Scientist: The target is a bacterial DUF4143 domain-containing protein: MFILVKKMYLNELVNSYLYKDILEIDGIRKSSTINKLLKLLAFVLIPLTGYSRNLRKEISKKARYYFYDLGVRNALINQFNPLSLRNDVGDLWENYIVLERIKKQAYKHIFSSNYFWRTYSQQEIDWVEERDGKLYGYEIKWNSKAVVKQPTEWAALYKNTEFSCINPENYLDLIT

The starting minibinder is: EPRRFTREEAREILVRFREIYQGAGKDVRETIRRLREEAEEAGSEDLYLMFLALFIIKLLLDNQ

Computed backbone of the complex, before any changes:
Amino acid sequence: MFILVKKMYLNELVNSYLYKDILEIDGIRKSSTINKLLKLLAFVLIPLTGYSRNLRKEISKKARYYFYDLGVRNALINQFNPLSLRNDVGDLWENYIVLERIKKQAYKHIFSSNYFWRTYSQQEIDWVEERDGKLYGYEIKWNSKAVVKQPTEWAALYKNTEFSCINPENYLDLIT
Amino acid sequence: EPRRFTREEAREILVRFREIYQGAGKDVRETIRRLREEAEEAGSEDLYLMFLALFIIKLLLDNQ
Repeated sequence: MFILVKKMYLNELVNSYLYKDILEIDGIRKSSTINKLLKLLAFVLIPLTGYSRNLRKEISKKARYYFYDLGVRNALINQFNPLSLRNDVGDLWENYIVLERIKKQAYKHIFSSNYFWRTYSQQEIDWVEERDGKLYGYEIKWNSKAVVKQPTEWAALYKNTEFSCINPENYLDLIT
Repeated sequence: EPRRFTREEAREILVRFREIYQGAGKDVRETIRRLREEAEEAGSEDLYLMFLALFIIKLLLDNQ
């Protein structure tokens, strides 16, 4: 399963606009070099795409990225933008939950297509699973006191949906 | 995967990447040129690939 998941991520990275810019500058167009680079990136990054069945309202073209290894993530941020660590705990929590959920999906054989969801009106859901003919939206919050409402456009656009907030008080069932 | 850097080697590569990236400013072409030069001086295609991967990751982090 992990080998297949890595091959899926390689295809998404090939379609990244940033990848094309670097390869055109360096003149690297040989498949062996490209494959080696994509394999390295696939060990580090988990790409996530936007869920959309309504292109006028939903943003789906730009992937989001999470890290397979939080120690690597923290080391890179510390080297590149250490001041951003002052406000990082929410992003770190989100990456942790996403990573652990993917692991559970693999170990428990949960067959799911995974997405984020965001509209041009700025409504969003951090983690969306499409499985068993149903959509499950999960908002991921570090602050357990946050009041989280289901986005109104989510319920309006899709039938047979669920929505919940994942926080430090309730996350275990999602990841174990 | 046949050839992997150790954790200590990876840390050293990350530090060196940061030094090169900062020295080149915001110029993507100048950064790549310097990364290639460093890897060529070391005689290591694997180092060059690691540098390119780190640069892509840096650009992705900047756009989040």

Colleague: Every structure and binding outcome here is a computational prediction, not a measurement.

Scientist: What happens when the first trial changes binder leucine 52 to phenylalanine and lysine 58 to leucine?

Colleague: The variant is predicted to bind far worse than the start. Leu52 originally rests against target Leu37, and Lys58 against target Phe80. The mutated binder cannot be placed reliably, so neither mutation can be singled out.

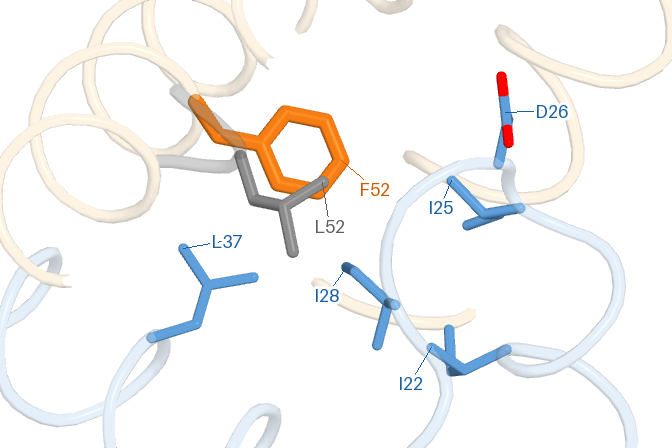
Leucine 52 to phenylalanine near target Ile22 and Leu37, with the old side chain gray, the new one orange and target residues blue. Each close-up shows one of several predicted models, with close polar atoms joined by dashes; a bond that most other predictions lack is treated as absent in the text.

Scientist: What about lysine 58 to threonine with glutamine 64 to phenylalanine?

Colleague: That pair comes out far behind the start in the prediction. It alters the contact with target Phe80 and replaces a residue hydrogen-bonded to the backbone of target Tyr65. The new contacts are uncertain.

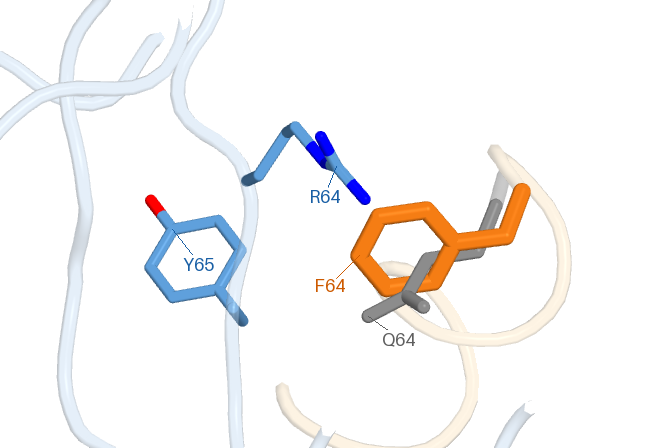
Glutamine 64 to phenylalanine beside target Arg64 and Tyr65.

Scientist: And arginine 7 to tyrosine with leucine 60 to methionine?

Colleague: The calculation strongly disfavors them. In the start, Arg7 has no stable partner, while Leu60 meets target Leu18 and Tyr65. No dependable arrangement emerges to explain the drop.

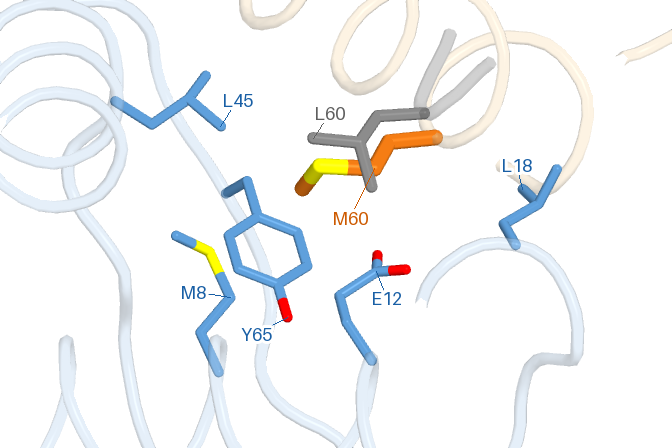
Leucine 60 to methionine among target Leu18, Leu45 and Tyr65.

Scientist: How do leucine 49 to lysine and aspartate 62 to glutamate fare?

Colleague: They badly underperform the start in silico. Leu49 lies against target Lys36, and Asp62 only grazes target Asn81. One lysine facing another could be repelled, but the variant's placement is too uncertain to tell.

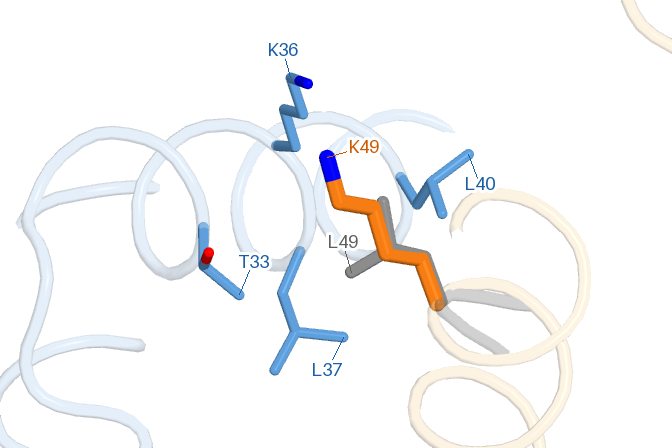
Leucine 49 to lysine, overlaid on the earlier pose near target Thr33 and Lys36.

Scientist: What about phenylalanine 55 to leucine with leucine 60 to methionine?

Colleague: This design is predicted to bind better and becomes the running best. Met60, on the binder's third helix, keeps target Tyr65 and exchanges Leu18 for Leu13 and Leu45. Position 55 moves its light contact from target Ile22 to Leu18. The binder shifts, bringing its Ile56 against target Leu13 and Val14 and its Arg29 into a salt bridge with target Asp21. Flexible methionine may suit this hydrophobic patch, though its earlier pairing shows it guarantees nothing.

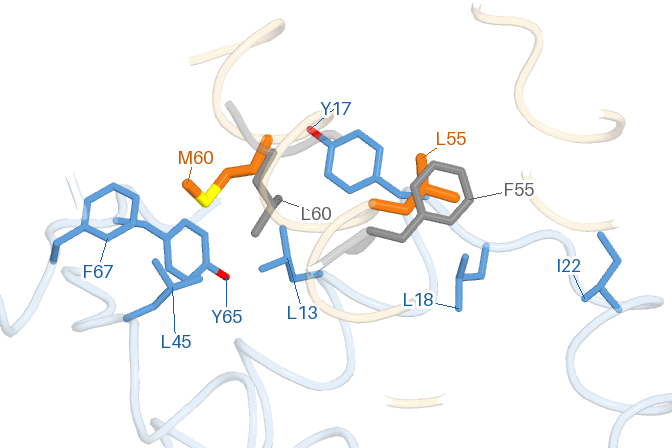
Leucine 60 to methionine and phenylalanine 55 to leucine, with target Leu13, Leu18, Leu45 and Tyr65.

Scientist: Building on that, what do arginine 29 to tryptophan and lysine 58 to tyrosine do?

Colleague: They fall far behind in the prediction. Arg29 contacts target Tyr19 and Asp21, and Lys58 still meets target Phe80. Tryptophan cannot keep the salt bridge, which may matter, but there is no trustworthy new structure to check.

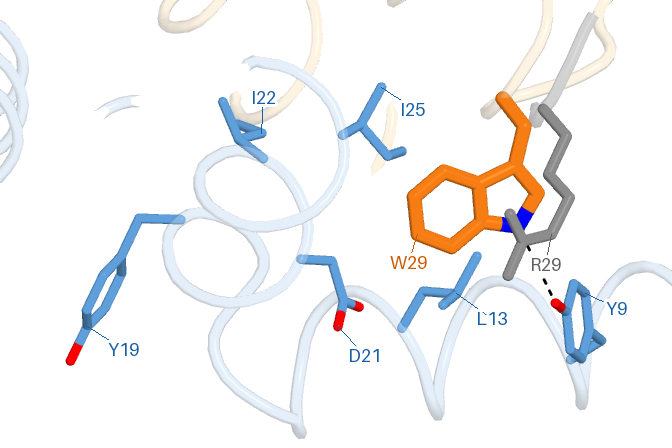
Arginine 29 to tryptophan near target Tyr19 and Asp21.

Scientist: And leucine 52 to asparagine with leucine 54 to tyrosine?

Colleague: Predicted binding is much weaker, with no reliable placement. Leu52 only brushes target Leu18, Ile28 and Leu37, and Leu54 target Leu76 and Phe80. Such light contacts explain little; perhaps these leucines also support the binder's fold.

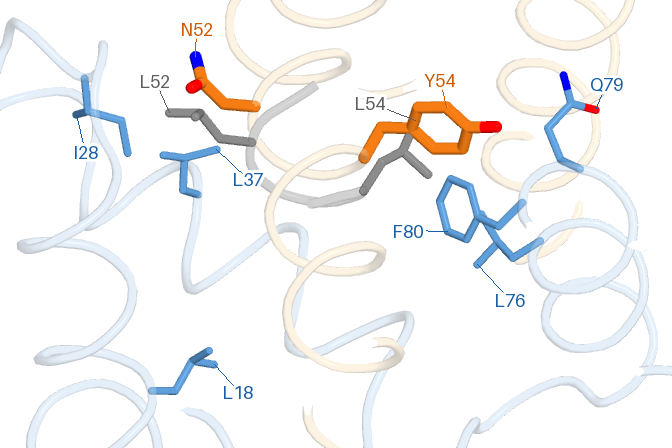
Leucine 52 to asparagine and leucine 54 to tyrosine, with target Ile28, Leu37, Leu76 and Phe80.

Scientist: What comes of glutamate 45 to threonine with alanine 53 to tryptophan?

Colleague: The pair is heavily disfavored by the calculation. Position 45 loses faint contacts with target Thr33 and Lys36. Where alanine just reaches the surface, Trp53 presses against target Leu40, Leu41, Val44 and Leu76 and hydrogen-bonds to Leu40's backbone. Its bulk may displace the binder, which shifts and loses the Arg29 salt bridge.

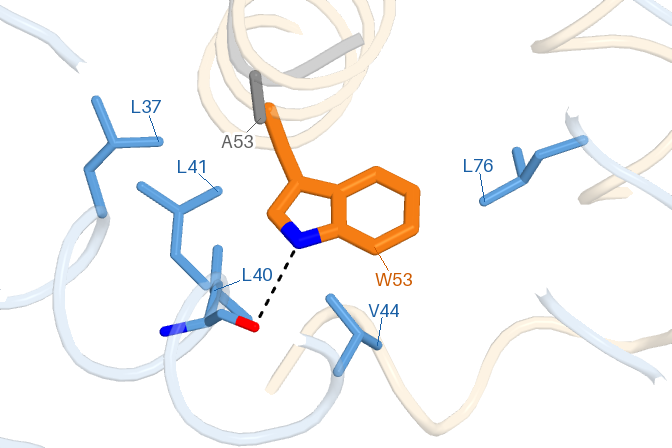
Alanine 53 to tryptophan among target Leu40, Leu41, Val44 and Leu76.

Scientist: How about glutamate 1 to aspartate with asparagine 63 to lysine?

Colleague: They are predicted to bind worse than the running best. Position 1 loses slight contacts with target Lys36 and Lys39, and position 63 with target Tyr17. Elsewhere, one salt bridge forms and another breaks, leaving the cause unclear.

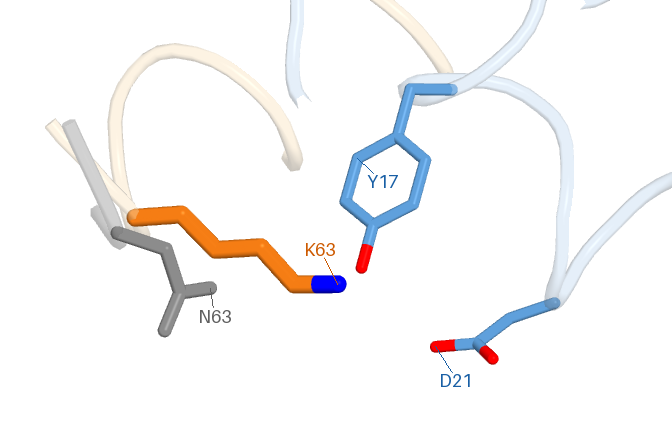
Asparagine 63 to lysine near target Tyr17 and Asp21.

Scientist: And arginine 3 to proline with leucine 14 to alanine?

Colleague: These come out ahead in the prediction, and both carry forward. Pro3 meets target Phe43, where arginine had no steady partner. In the first helix, position 14 leaves target Leu76, Gln79 and Phe80 for Val72. The binder resettles, giving up some contacts, but its Phe5 reaches target Leu40 and its Arg7 hydrogen-bonds to the backbone of target Phe43. The smaller alanine plausibly permits this fit, though the mutations act together here.

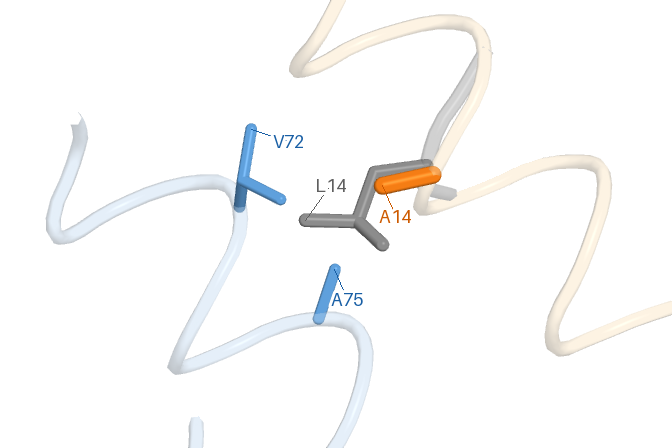
Leucine 14 to alanine near target Val72 and Ala75, with the old binder overlaid on the new pose.

Scientist: From there, what about alanine 14 to tyrosine and leucine 52 to tyrosine?

Colleague: The variant greatly underperforms in silico. Tyr14 meets target Ala75 instead of Val72, while Tyr52 keeps target Ile28 and adds Leu18, Ile22 and Asp26. Binder Arg11, however, loses target Gly71, and binder Met50 loses target Leu40. The rings may disturb the wider fit.

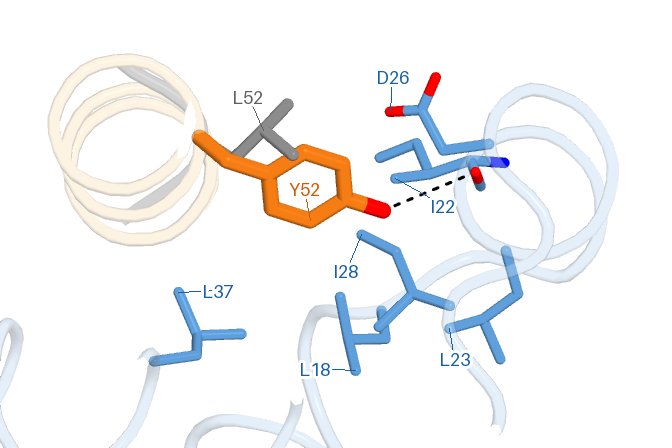
Leucine 52 to tyrosine among target Leu18, Ile22, Asp26 and Ile28.

Scientist: What follows from isoleucine 32 to phenylalanine with leucine 52 to asparagine?

Colleague: Binding is predicted to be far worse. Position 32, in the second helix, trades target Ile22 and Ile25 for Asp26 and Ile28. Asn52 puts a polar amide against hydrophobic target Ile28 and Leu37, probably a poor match. The binder also shifts, and its Pro3 and Arg7 lose target Phe43.

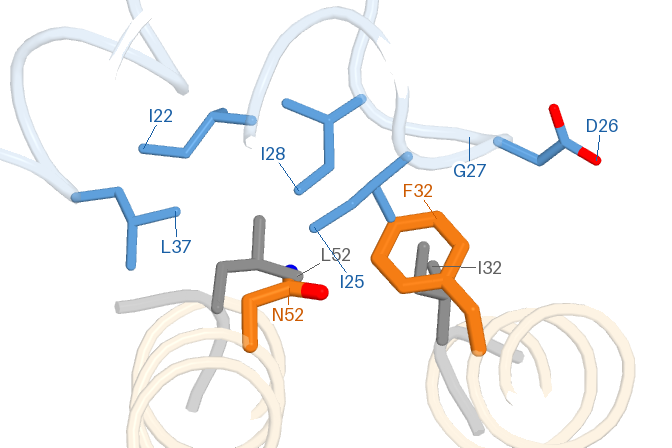
Isoleucine 32 to phenylalanine and leucine 52 to asparagine, with target Ile22, Asp26, Ile28 and Leu37.

Scientist: And arginine 36 to aspartate with methionine 50 to phenylalanine?

Colleague: They come out about level in the prediction, so the running best stays. Arg36's salt bridge to target Asp26 disappears, while Phe50 covers target Leu40, Phe43 and Val44 as methionine does. Both may be tolerated, or their effects may cancel.

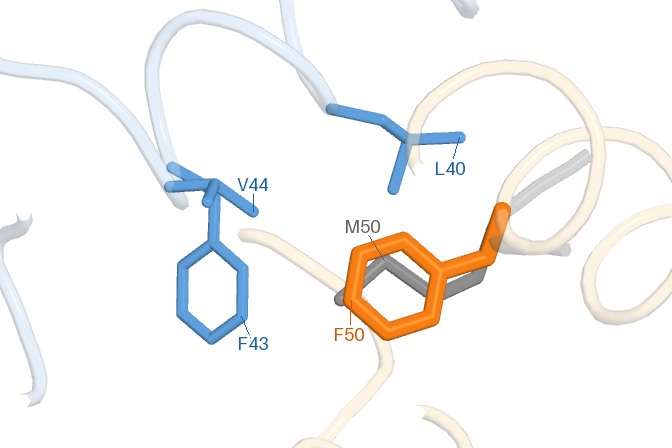
Methionine 50 to phenylalanine with target Leu40, Phe43 and Val44.

Scientist: How do phenylalanine 17 to valine and isoleucine 57 to tyrosine compare?

Colleague: The calculation strongly disfavors them. Val17 retains only a trace of phenylalanine's contact with target Leu76. Ile57 nestles among target Leu41, Val44, Leu45, Phe67 and Leu76, whereas tyrosine loses Leu41 and Val44, suggesting that its ring fits this pocket poorly.

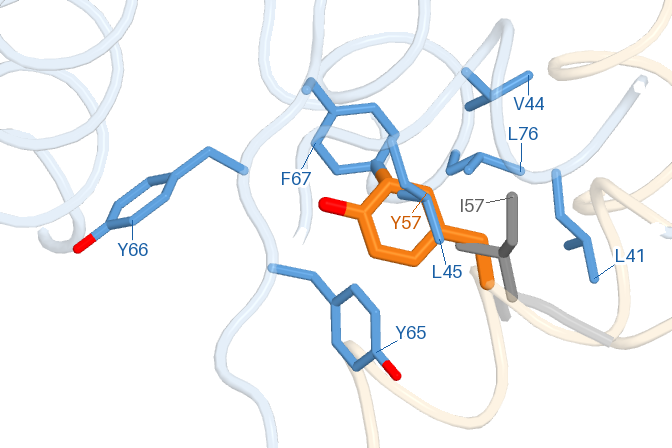
Isoleucine 57 to tyrosine among target Leu41, Val44, Leu45, Phe67 and Leu76.

Scientist: What does leucine 54 to lysine do alone?

Colleague: It is predicted to bind much more weakly. Both side chains contact target Leu76, but binder Arg7 loses target Phe43 and binder Arg11 loses its packing against target Asp69. A charge in these oily surroundings is probably costly and may unsettle the first helix.

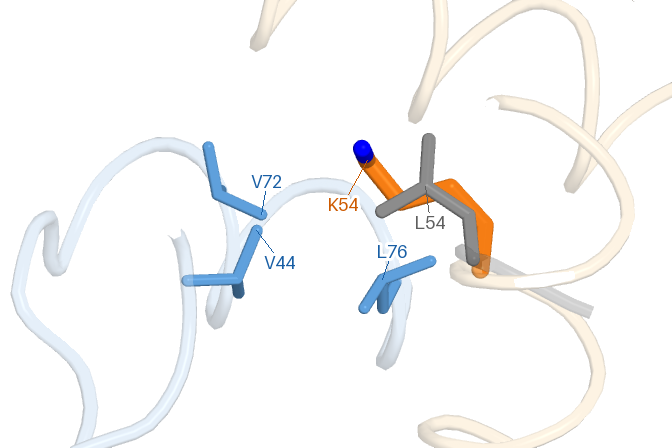
Leucine 54 to lysine near target Val44, Val72 and Leu76.

Scientist: And glutamine 22 to serine with isoleucine 57 to tryptophan?

Colleague: That trial lands far behind in the prediction. Position 22 loses only a glancing contact with target Asn78, while Trp57 keeps just Leu45 of isoleucine's target partners. Again, a large aromatic seems too bulky for the pocket.

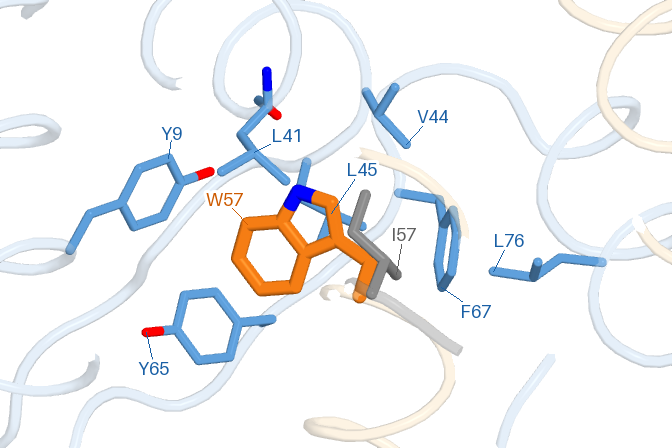
Isoleucine 57 to tryptophan with target Leu41, Val44, Leu45 and Phe67.

Scientist: What about alanine 14 to leucine with isoleucine 32 to leucine?

Colleague: They underperform by a wide margin in silico. Position 32 keeps target Ile22 but swaps Ile25 for Ile28. Leu14 returns to target Leu76, Gln79 and Phe80, while binder Phe5 loses target Leu40 and binder Arg7 loses its hydrogen bond. That supports a need for a small residue at 14, without isolating it.

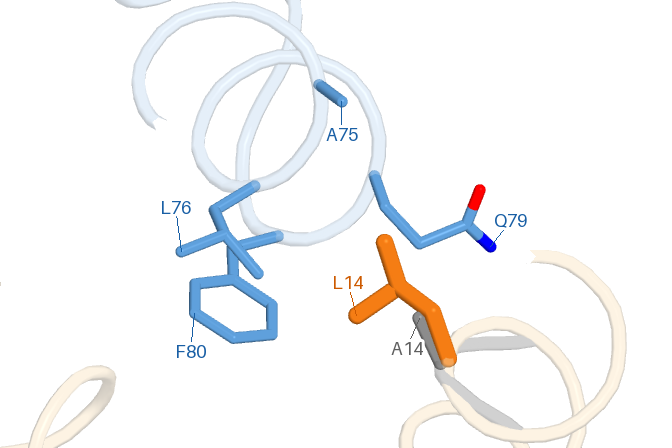
Alanine 14 to leucine near target Leu76, Gln79 and Phe80, with the old binder overlaid on the new pose.

Scientist: How does arginine 4 to proline fare?

Colleague: It is predicted to bind more tightly and becomes the running best. Arg4, in the binder's opening loop, sits near the similarly positive target Lys36, whereas Pro4 lies against target Leu40. Lys36 now forms a salt bridge with binder Glu45, so repulsion probably gives way to attraction. Binder Asn63 also gains a hydrogen bond to target Tyr17.

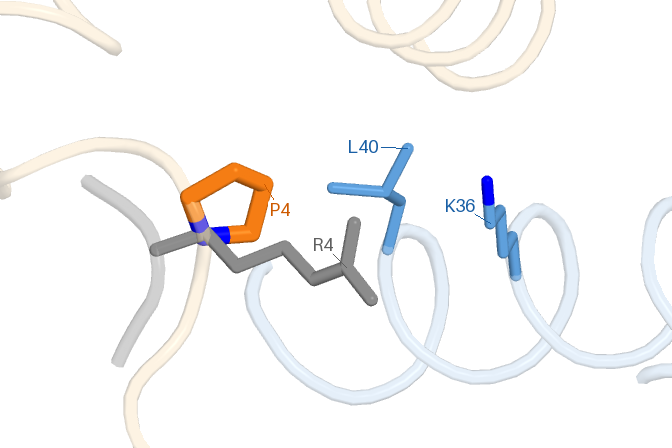
Arginine 4 to proline beside target Lys36 and Leu40.

Scientist: And arginine 7 to tyrosine by itself?

Colleague: Predicted binding is essentially unchanged, so Arg7 stays. Both residues contact target Phe43 and Asp69 and hydrogen-bond to Phe43's backbone, which may explain the tie. Tyrosine adds target Tyr68, while binder Asn63 loses its hydrogen bond.

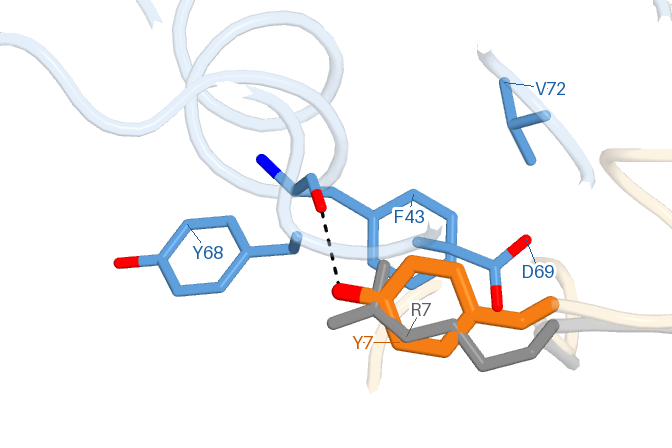
Arginine 7 to tyrosine with target Phe43, Tyr68 and Asp69.

Scientist: Which design is best overall?

Colleague: The one combining arginine 3 to proline, arginine 4 to proline, leucine 14 to alanine, phenylalanine 55 to leucine and leucine 60 to methionine. It is predicted to bind far better than the start, with a confidently modelled interface: EPPPFTREEAREIAVRFREIYQGAGKDVRETIRRLREEAEEAGSEDLYLMFLALLIIKLMLDNQ

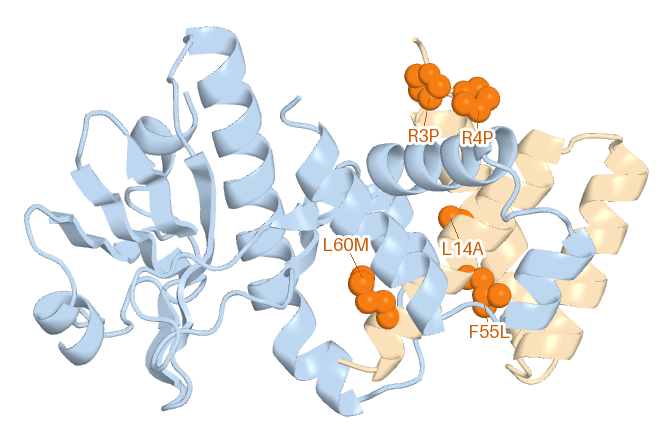
The final complex, with the target pale blue, the binder pale orange and side chains that differ from the start as orange spheres.

Scientist: So what does this target want from a binder?

Colleague: The predictions favor a third helix with moderately sized hydrophobic side chains. Binder Ile57 fills the target pocket around Leu41, Val44 and Phe67. Binder Leu54 covers target Leu76, binder Met50 covers target Leu40 and Phe43, and binder Ile56 and Met60 meet target Leu13 and Tyr17. Small residues at binder positions 14 and 53 appear to let the helices settle, while Pro3, Pro4, Phe5 and arginine or tyrosine at 7 extend the interface over target Leu40 and Phe43.

Around that core, binder Arg11, Arg29, Arg36 and Glu45 pair with target Asp69, Asp21, Asp26 and Lys36, respectively, though the Arg36 bridge may be dispensable. The clearest things to avoid are lysine at binder position 54 and arginine at 4, beside target Lys36. Paired mutations also argue, less directly, against bulky residues at 14 and 53, large aromatics at 57, and aromatics or asparagine in place of Leu52.